# Editing a minibinder against a Pyrobaculum EVE domain

The starting design is a helical minibinder of 74 residues, modelled against an EVE domain-containing protein from Pyrobaculum. Everything said here about structure and binding comes from computational prediction rather than measurement.

Target sequence: MYLLFKGRLANFSHSLLDYLERRSALIRRFLPGVFLWGASRRNSLLQEGAHVFLYVAKEVGFPGGVVLYGVLQKPEELLEKYWPEGEWPILLPIKVERLAPGVAESPLDPSRWRPVTLAQLQQIGVRVLPSPAQPLPEEKAKALLSLLR

Starting binder: SRLERIFKDFRDFFRDLRRALRYVLQQSQERAAAGPAAEASPAGAEEAADDEMYLEMVLQEFRDIVQELIRELQ

Co-folded model of the target and the binder:
Amino acid sequence: MYLLFKGRLANFSHSLLDYLERRSALIRRFLPGVFLWGASRRNSLLQEGAHVFLYVAKEVGFPGGVVLYGVLQKPEELLEKYWPEGEWPILLPIKVERLAPGVAESPLDPSRWRPVTLAQLQQIGVRVLPSPAQPLPEEKAKALLSLLR
Amino acid sequence: SRLERIFKDFRDFFRDLRRALRYVLQQSQERAAAGPAAEASPAGAEEAADDEMYLEMVLQEFRDIVQELIRELQ
């Protein structure tokens, strides 16, 4: 199963820094290489082993696009506030397989990242729907993966 | 409690359903305004299918919440 997750830059940046620096008590419960994401509630799409892409919305200084690909680990209840924006009681640990160019090298400067942009997604026939998790057909997911270098 | 969380999930679901319906309606109106040829095109048909999938996915979330409620009441 392939899913497109969506989020905002502030929450992604928080998870990214913790993934790289591993300072939080929460991330230290997971192996190196795990990135922490969140959901507002459980649903049947959020299964361990799902292939996931993470789309971060456009903001000042960041054009928007897909910045991460990985494999979803077992979802857990989260009883603490971890992200700066919103409430996310379901923890979604992701074993990271790829990051967009620039993300790991310049984590504090989104203007240097090279995400798979909305324009590129449209070229391969992927529309970004308002859902927090969106199924992708396998052929489109593989095209997206080839763009995420 | 778990029951309080489940009822919050129902409230949040109805907000999400309203958002999904507004989105799909707006997209349908935009496709119609683009004209019959554009609406019937392969791209227009694919957009309509995506929008239907989005609504189906939101409705599946409702079924999941109901399942969780049933498990809690047993």
């Amino acid at each position: 199963m392939y899913l497109l997750f969506k989020g905002r830059l502030a929450n992604f940046s928080h998870s990214l820094l913790d993934y790289l620096e591993r300072r939080s008590a929460l991330i230290r419960r997971f192996l190196p290489g795990v990135f922490l994401w969140g959901a507002s509630r459980r649903n049947s799409l959020l299964q361990e082993g799902a292939h996931v892409f993470l789309y971060v919305a456009k903001e000042v200084g960041f054009p928007g696009g897909v910045v991460l690909y990985g494999v979803l680990q077992k979802p857990e209840e989260l009883l603490e506030k971890y992200w700066p924006e919103g409430e996310w009681p379901i923890l979604l640990p992701i074993k990271v397989e790829r990051l967009a160019p620039g993300v790991a090298e310049s984590p504090l400067d989104p203007s240097r990242w090279r995400p798979v942009t909305l324009a590129q997604l449209q070229q391969i026939g992927v529309r970004v729907l308002p859902s927090p998790a969106q199924p992708l057909p396998e052929e489109k997911a593989k095209a997206l993966l080839s763009l995420l270098r | 409690s778990r029951l309080e969380r489940i009822f919050k999930d129902f409230r949040d679901f109805f907000r999400d359903l309203r958002r999904a319906l507004r989105y799909v309606l707006q997209q349908s109106q935009e496709r119609a305004a683009a004209g019959p040829a554009a609406e019937a095109s392969p791209a227009g048909a694919e957009e309509a299918a995506d929008d239907e999938m989005y609504l189906e996915m939101v409705l599946q979330e409702f079924r999941d919440i109901v399942q969780e409620l049933i498990r809690e009441l047993q």

The binder lays its first and third helices across a surface made mostly of loops. Its Tyr23 and Tyr54 cover the target's Leu129 to Ser131 stretch, while its Met57 rests against target residues Leu45 and Pro135. Acidic binder side chains pair with the target's arginines: Asp16 and Glu61 with Arg41, and Asp50 and Asp51 with Arg127.

Each round edits the best design so far, called the reference, and is compared with it. Edits carry forward only when they improve on the reference.

## 1. Tyr23Thr/Glu61Ala

Together, Tyr23Thr/Glu61Ala are expected to reduce affinity sharply. In the reference, Tyr23 on helix 1 hydrogen bonds to the target's Arg127 and lies against Leu129 and Pro130, while Glu61 on helix 3 pairs with target Arg41. The smaller replacements give up a ring and a charge, and the binder can no longer be placed reliably. Either edit could be responsible.

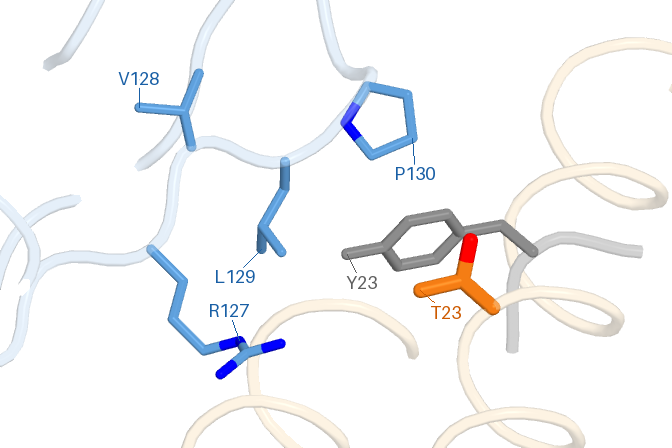
Tyr23Thr, with the old side chain in gray, the new one in orange, and target residues Arg127, Val128, Leu129 and Pro130 in blue. Here and below, any dashes link polar atoms that lie close in one sampled model; the text follows the consensus of the predictions, so the two can differ.

## 2. Phe13Tyr/Glu47Lys

Predicted affinity holds steady with Phe13Tyr/Glu47Lys. Either ring at position 13 on helix 1 only grazes the target's Arg41. On helix 3, Lys47 keeps the packing and backbone hydrogen bond that glutamate makes with target Arg127. Neither contact requires a negative side chain, which may explain why reversing the charge is tolerated.

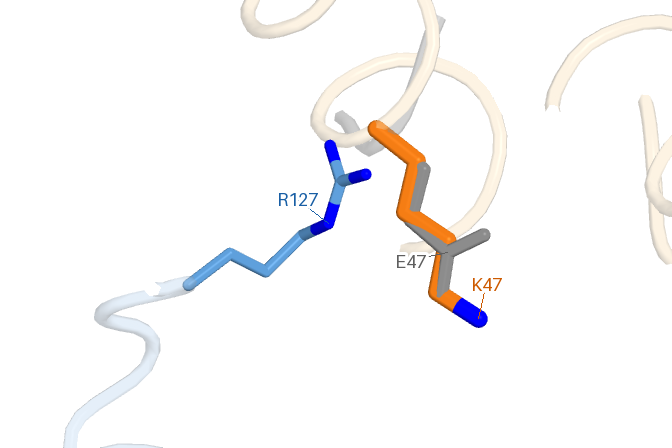
Glu47Lys beside the target's Arg127.

## 3. Arg5Met/Glu47Asn

Arg5Met/Glu47Asn brings a predicted loss. Asn47 preserves the contacts with target Arg127, but neutral Met5, early in helix 1, gives up arginine's salt bridge to the target's Glu77 and finds no lasting partner. That missing charge pair is the likelier cause, though neither edit is tested alone.

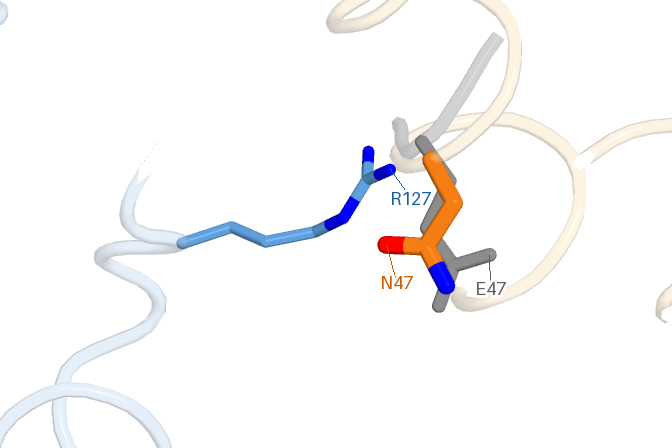
Glu47Asn with target residue Arg127.

## 4. Glu61Tyr

Glu61Tyr leaves expected affinity about where it was. Tyrosine rests against the target's Arg41 in place of the salt bridge. Elsewhere, binder Asp9 loses touch with Arg41 and binder Asp50 meets target Leu129. A negative charge at position 61 appears dispensable.

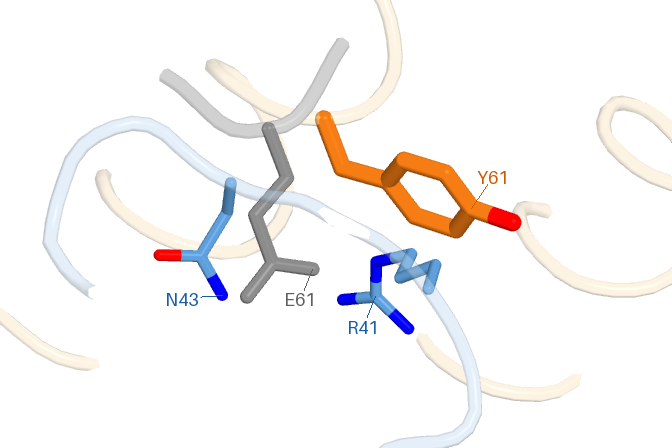
Glu61Tyr near the target's Arg41 and Asn43.

## 5. Tyr54Ser

A large predicted loss follows from Tyr54Ser alone. The helix 3 tyrosine lies against the target's Pro130 and Ser131, and with serine there, no convincing bound arrangement emerges. Aromatic rings pack well against proline, and serine is probably too small to supply that surface, even though it retains a hydroxyl.

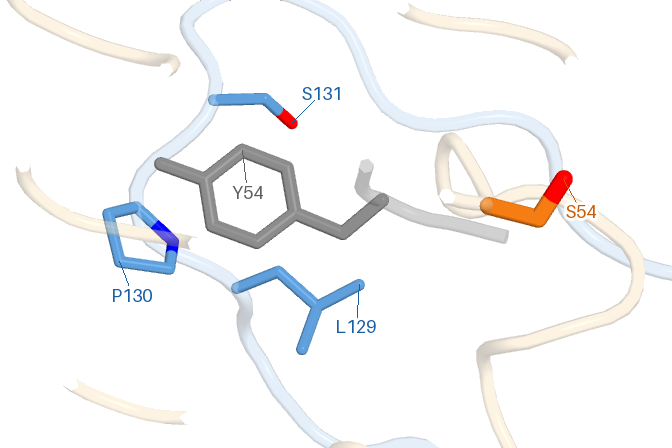
Tyr54Ser laid onto the reference's pose, with target residues Leu129, Pro130 and Ser131.

## 6. Glu61Gln

With Glu61Gln, predicted affinity is essentially unchanged. Glutamine, similar in shape but neutral, trades the salt bridge for simple contact with the target's Arg41, and binder Asp9 again slips off that arginine. This supports the idea that position 61 can do without its charge.

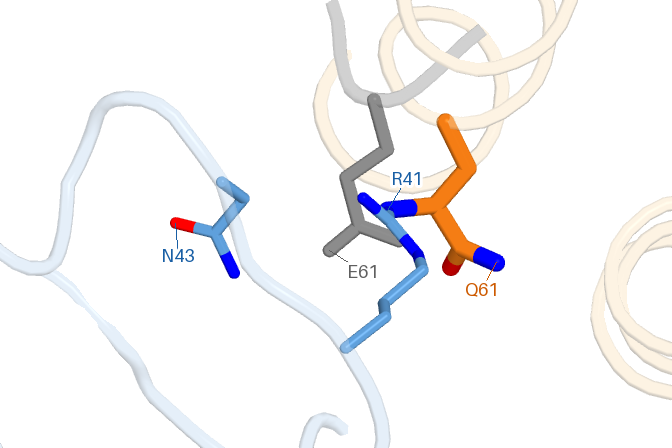
Glu61Gln alongside target residues Arg41 and Asn43.

## 7. Asp51Gln

Asp51Gln is expected to reduce affinity. The salt bridge from helix 3 to the target's Arg127 disappears, and glutamine makes no stable contact. Binder residues Tyr23 and Glu47 also lose their hydrogen bonds to Arg127. New contacts, including a backbone hydrogen bond between binder Ala43 and that arginine, apparently fail to compensate. Asp51 may hold Arg127 in position for its other partners.

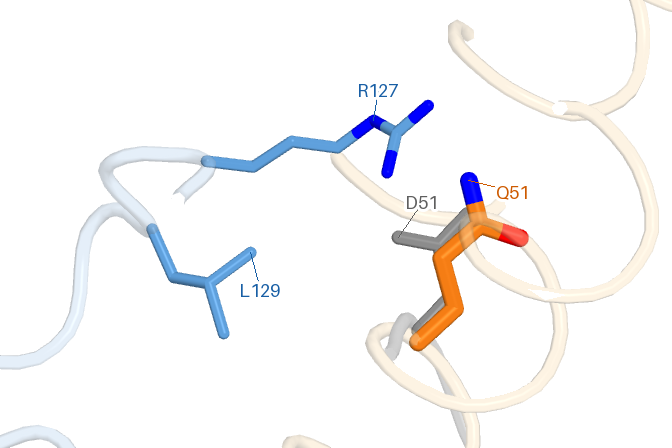
Asp51Gln with the target's Arg127 and Leu129.

## 8. Asp9His/Met57Ser

For Asp9His/Met57Ser, the predicted loss is large. Asp9 on helix 1 normally touches target Arg41, and Met57 on helix 3 covers the target's Leu45 and Pro135. The variant has no dependable docking position. Small, polar serine plausibly suits that nonpolar patch poorly, but histidine may share the blame.

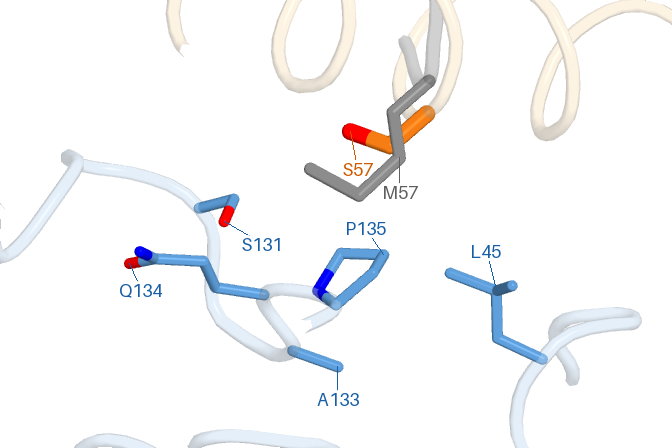
Met57Ser among target residues Leu45, Ser131, Ala133, Gln134 and Pro135.

## 9. Phe13Gln/Tyr54Phe

Phe13Gln/Tyr54Phe is expected to reduce affinity. Gln13 gains a hydrogen bond to the target's Arg41, while Phe54 stays against target Pro130 and Ser131 and also reaches Leu129. These contacts look no poorer than before, so they do not explain the result.

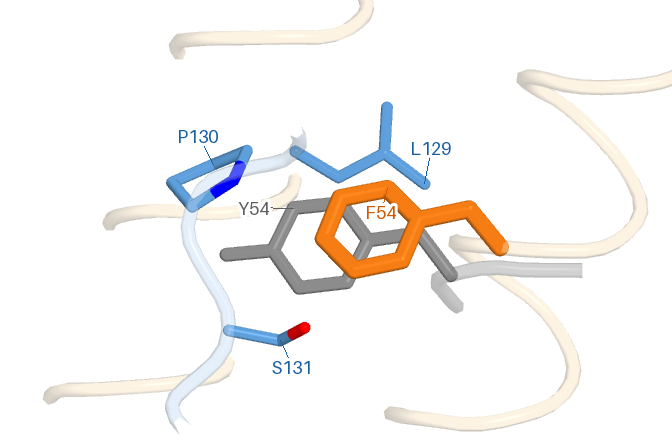
Tyr54Phe beside the target's Leu129, Pro130 and Ser131.

## 10. Asp9Trp/Tyr23Ile

A steep predicted loss accompanies Asp9Trp/Tyr23Ile, and the binder's placement becomes uncertain. Bulky tryptophan replaces a small acid beside target Arg41. Isoleucine is hydrophobic, but it lacks both tyrosine's hydrogen-bonding group for target Arg127 and its flat face for Leu129 and Pro130. Crowding, lost contact or both could be at work.

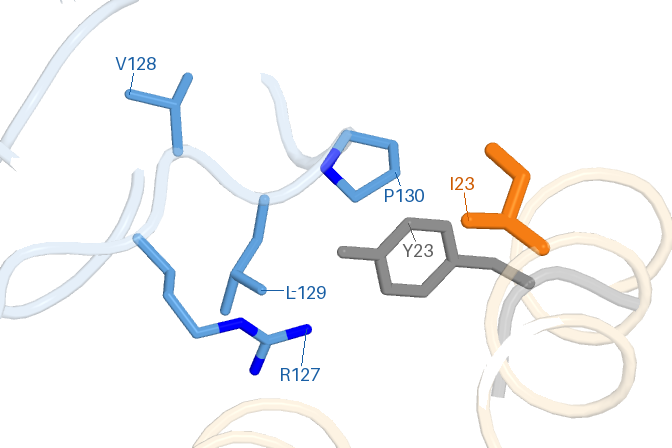
Tyr23Ile laid onto the reference's pose, with target residues Arg127 through Pro130.

## 11. Asp51Met/Tyr54Ile

Asp51Met/Tyr54Ile is expected to reduce affinity greatly. It removes both the charge facing the target's Arg127 and the ring lying on Pro130 and Ser131, leaving no trustworthy model of the complex. Each position has already proved sensitive alone, so both edits may contribute.

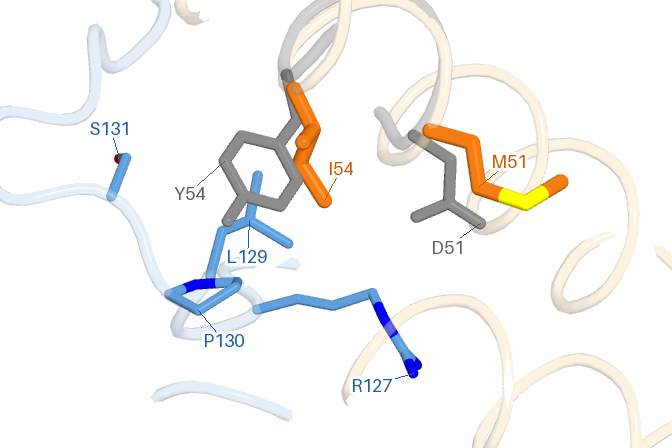
Asp51Met/Tyr54Ile with target residues Arg127, Leu129, Pro130 and Ser131.

## 12. Asp16Lys/Tyr54Phe

The result of Asp16Lys/Tyr54Phe is a predicted loss. On helix 1, Lys16 replaces a salt bridge to target Arg41 with a hydrogen bond to neighbouring Ser40, and Arg41 pairs with the binder's Asp9 and Glu68 instead. Phe54 retains the ring's packing. A positive charge near arginine is a plausible cause, although the missing tyrosine hydroxyl could also matter.

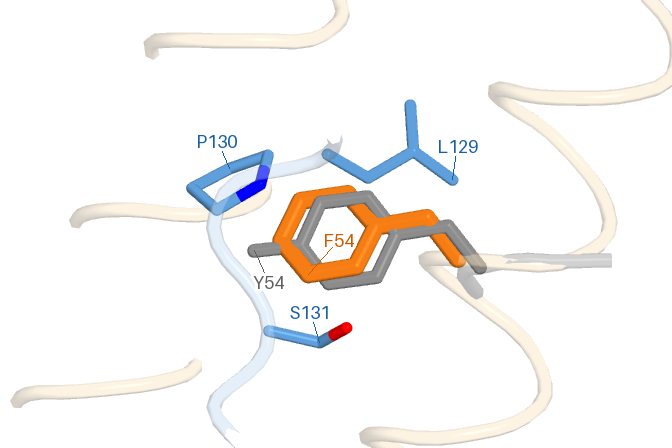
Tyr54Phe and target residues Leu129 through Ser131.

## 13. Phe13Gln

On its own, Phe13Gln gives a predicted loss, so it may account for round 9. Glutamine again hydrogen bonds to target Arg41, but the binder's Asp50 and Glu61 lose their salt bridges. Since phenylalanine hardly meets the target and tyrosine is tolerated in round 2, a ring here may support the binder's own structure.

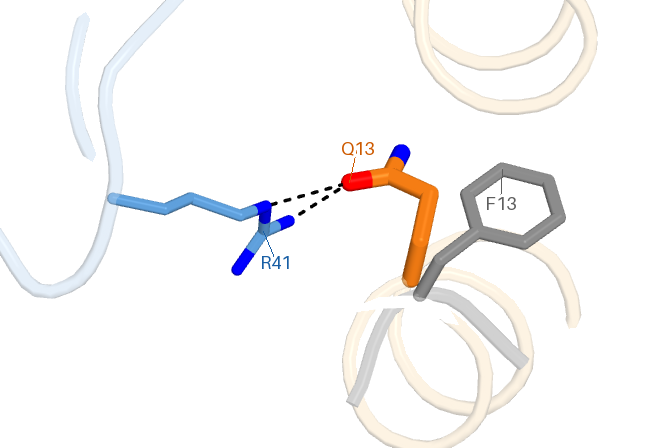
Phe13Gln next to the target's Arg41.

## 14. Asp12Glu

Asp12Glu makes little difference to predicted affinity. Aspartate on helix 1 only brushes the target's Arg41, whereas the longer glutamate forms a salt bridge with it. That arginine already has acidic partners in binder Asp16 and Glu61, so another may add little.

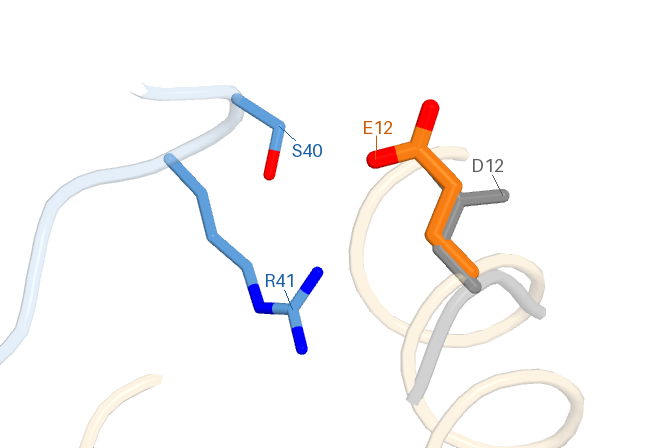
Asp12Glu near target residues Ser40 and Arg41.

## 15. Tyr23Ser/Gln27Arg

Tyr23Ser/Gln27Arg, both on helix 1, produces a large predicted loss with no well-defined binding position. Serine lacks the ring that covers the target's Leu129 and Pro130, and Arg27 adds positive charge where glutamine skims target Arg127. Every replacement of Tyr23 so far fares badly, though always alongside another edit.

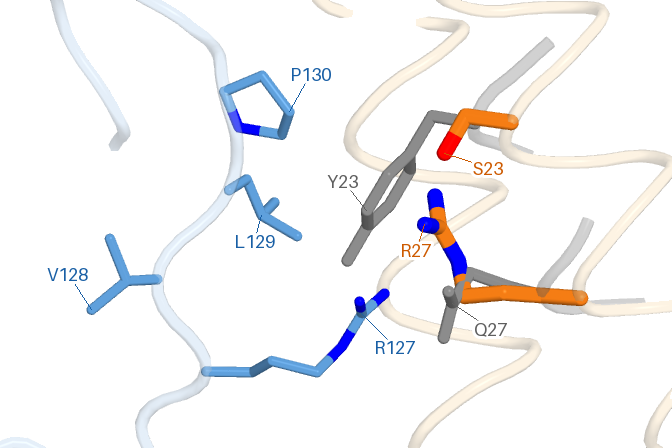
Tyr23Ser/Gln27Arg with the target's Arg127, Val128, Leu129 and Pro130.

## 16. Glu47Leu/Asp50Gly

Glu47Leu/Asp50Gly is expected to reduce affinity severely. Both original residues contact the target's Arg127, Asp50 through a salt bridge, and the variant cannot be docked with confidence. Glycine may destabilize helix 3, and removing both acids may make this region less welcoming to arginine. The effects cannot be separated here.

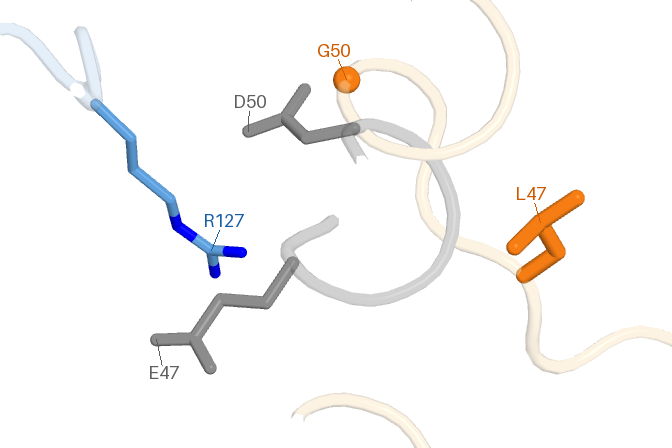
Glu47Leu/Asp50Gly beside target residue Arg127.

## 17. Asp12Ser

Asp12Ser is expected to enhance affinity, and this variant becomes the reference. Serine hydrogen bonds to the target's Arg41, which aspartate scarcely reaches. Binder Tyr54 adds contact with target Leu129 and a hydrogen bond to the backbone of Ser131, while binder Asp50 loses its salt bridge to Arg127. Given glutamate's neutral result, a small uncharged side chain may let the interface settle more favorably.

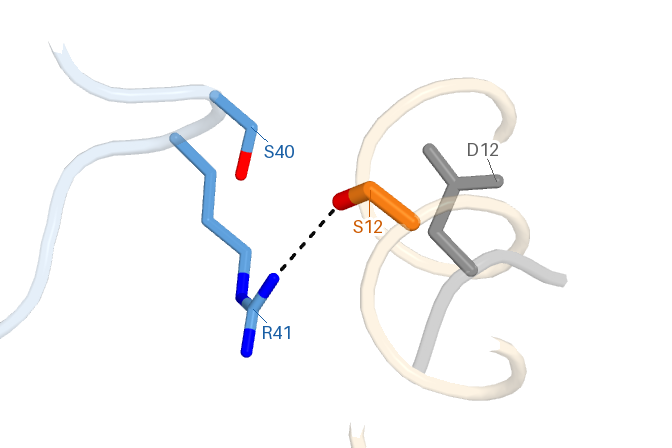
Asp12Ser with the target's Ser40 and Arg41.

## 18. Asp64Gly

Added to the Ser12 reference, Asp64Gly has no appreciable effect on predicted affinity and is not kept. Aspartate on helix 3 makes only glancing contact with the target's Ser44, so glycine, which has no lasting contact, probably gives up little. Binder Ser12 picks up a hydrogen bond to target Ser40 without evident benefit.

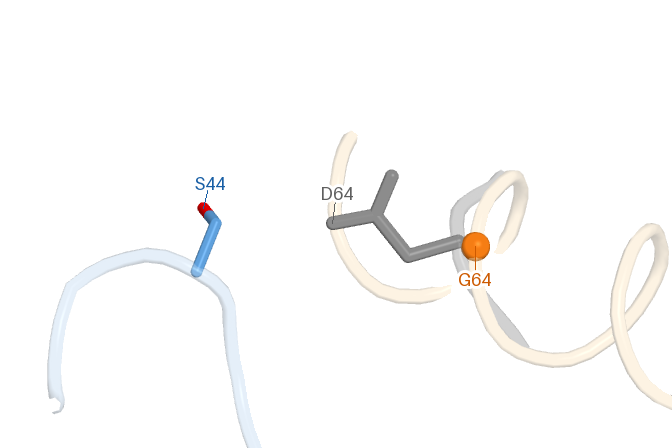
Asp64Gly near target residue Ser44.

## 19. Glu61Gln/Asp64Glu

Glu61Gln/Asp64Glu delivers a predicted gain, and both edits are kept. Gln61 exchanges the salt bridge to target Arg41 for a hydrogen bond and touches Asn43. The longer Glu64 settles against the target's Ser44, hydrogen bonding to its backbone and side chain, and binder Asp16 gains contact with target Pro132. Round 6 suggests that the extra reach at position 64 matters more, but that test lacked Ser12, so the credit belongs to the pair.

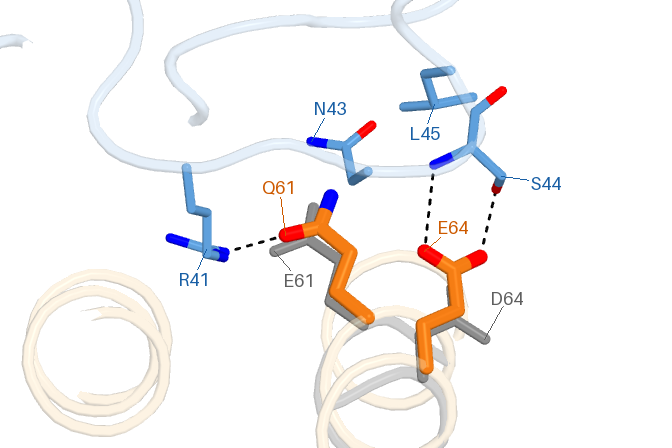
Glu61Gln/Asp64Glu with target residues Arg41, Asn43, Ser44 and Leu45.

## What this target wants from a binder

The best design carries Asp12Ser/Glu61Gln/Asp64Glu. It shows a large predicted gain over the start, and its interface is modelled with confidence.

Final binder: SRLERIFKDFRSFFRDLRRALRYVLQQSQERAAAGPAAEASPAGAEEAADDEMYLEMVLQQFREIVQELIRELQ

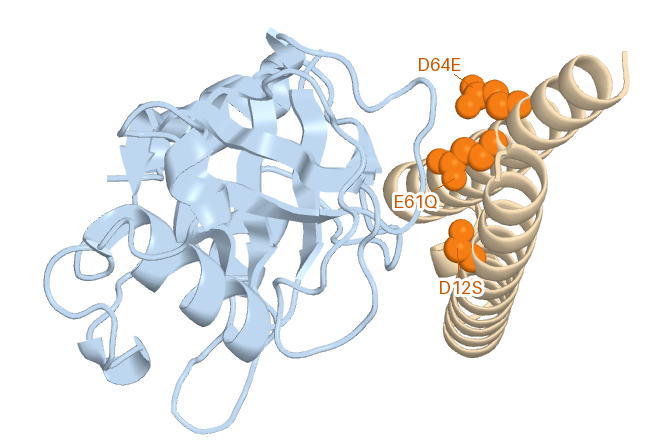
The final complex, with the target in pale blue, the binder in pale orange and the side chains that differ from the start as orange spheres.

The predictions favor broad side chains over the target's nonpolar surface: aromatic rings at binder positions 23 and 54 around target Leu129 and Pro130, and methionine at 57 against target Leu45 and Pro135. The evidence is most direct for Tyr54, since the other two change only in paired edits.

The target's arginines appear to have different needs. Arg127 is best served by keeping the binder's acidic Asp51. Around Arg41, the favored arrangement combines binder Asp16 with neutral hydrogen-bonding partners, a small serine at 12 and glutamine at 61. Nearby, glutamate at binder position 64 is long enough to engage target Ser44.

The predictions argue against shrinking the interface tyrosines, neutralizing Asp51 or replacing the ring at 13 with glutamine. Paired edits also counsel caution about removing Arg5, making position 16 positive or putting glycine at 50. Finally, a new salt bridge or hydrogen bond does not guarantee a predicted gain, so judge each edit by what happens across the whole interface.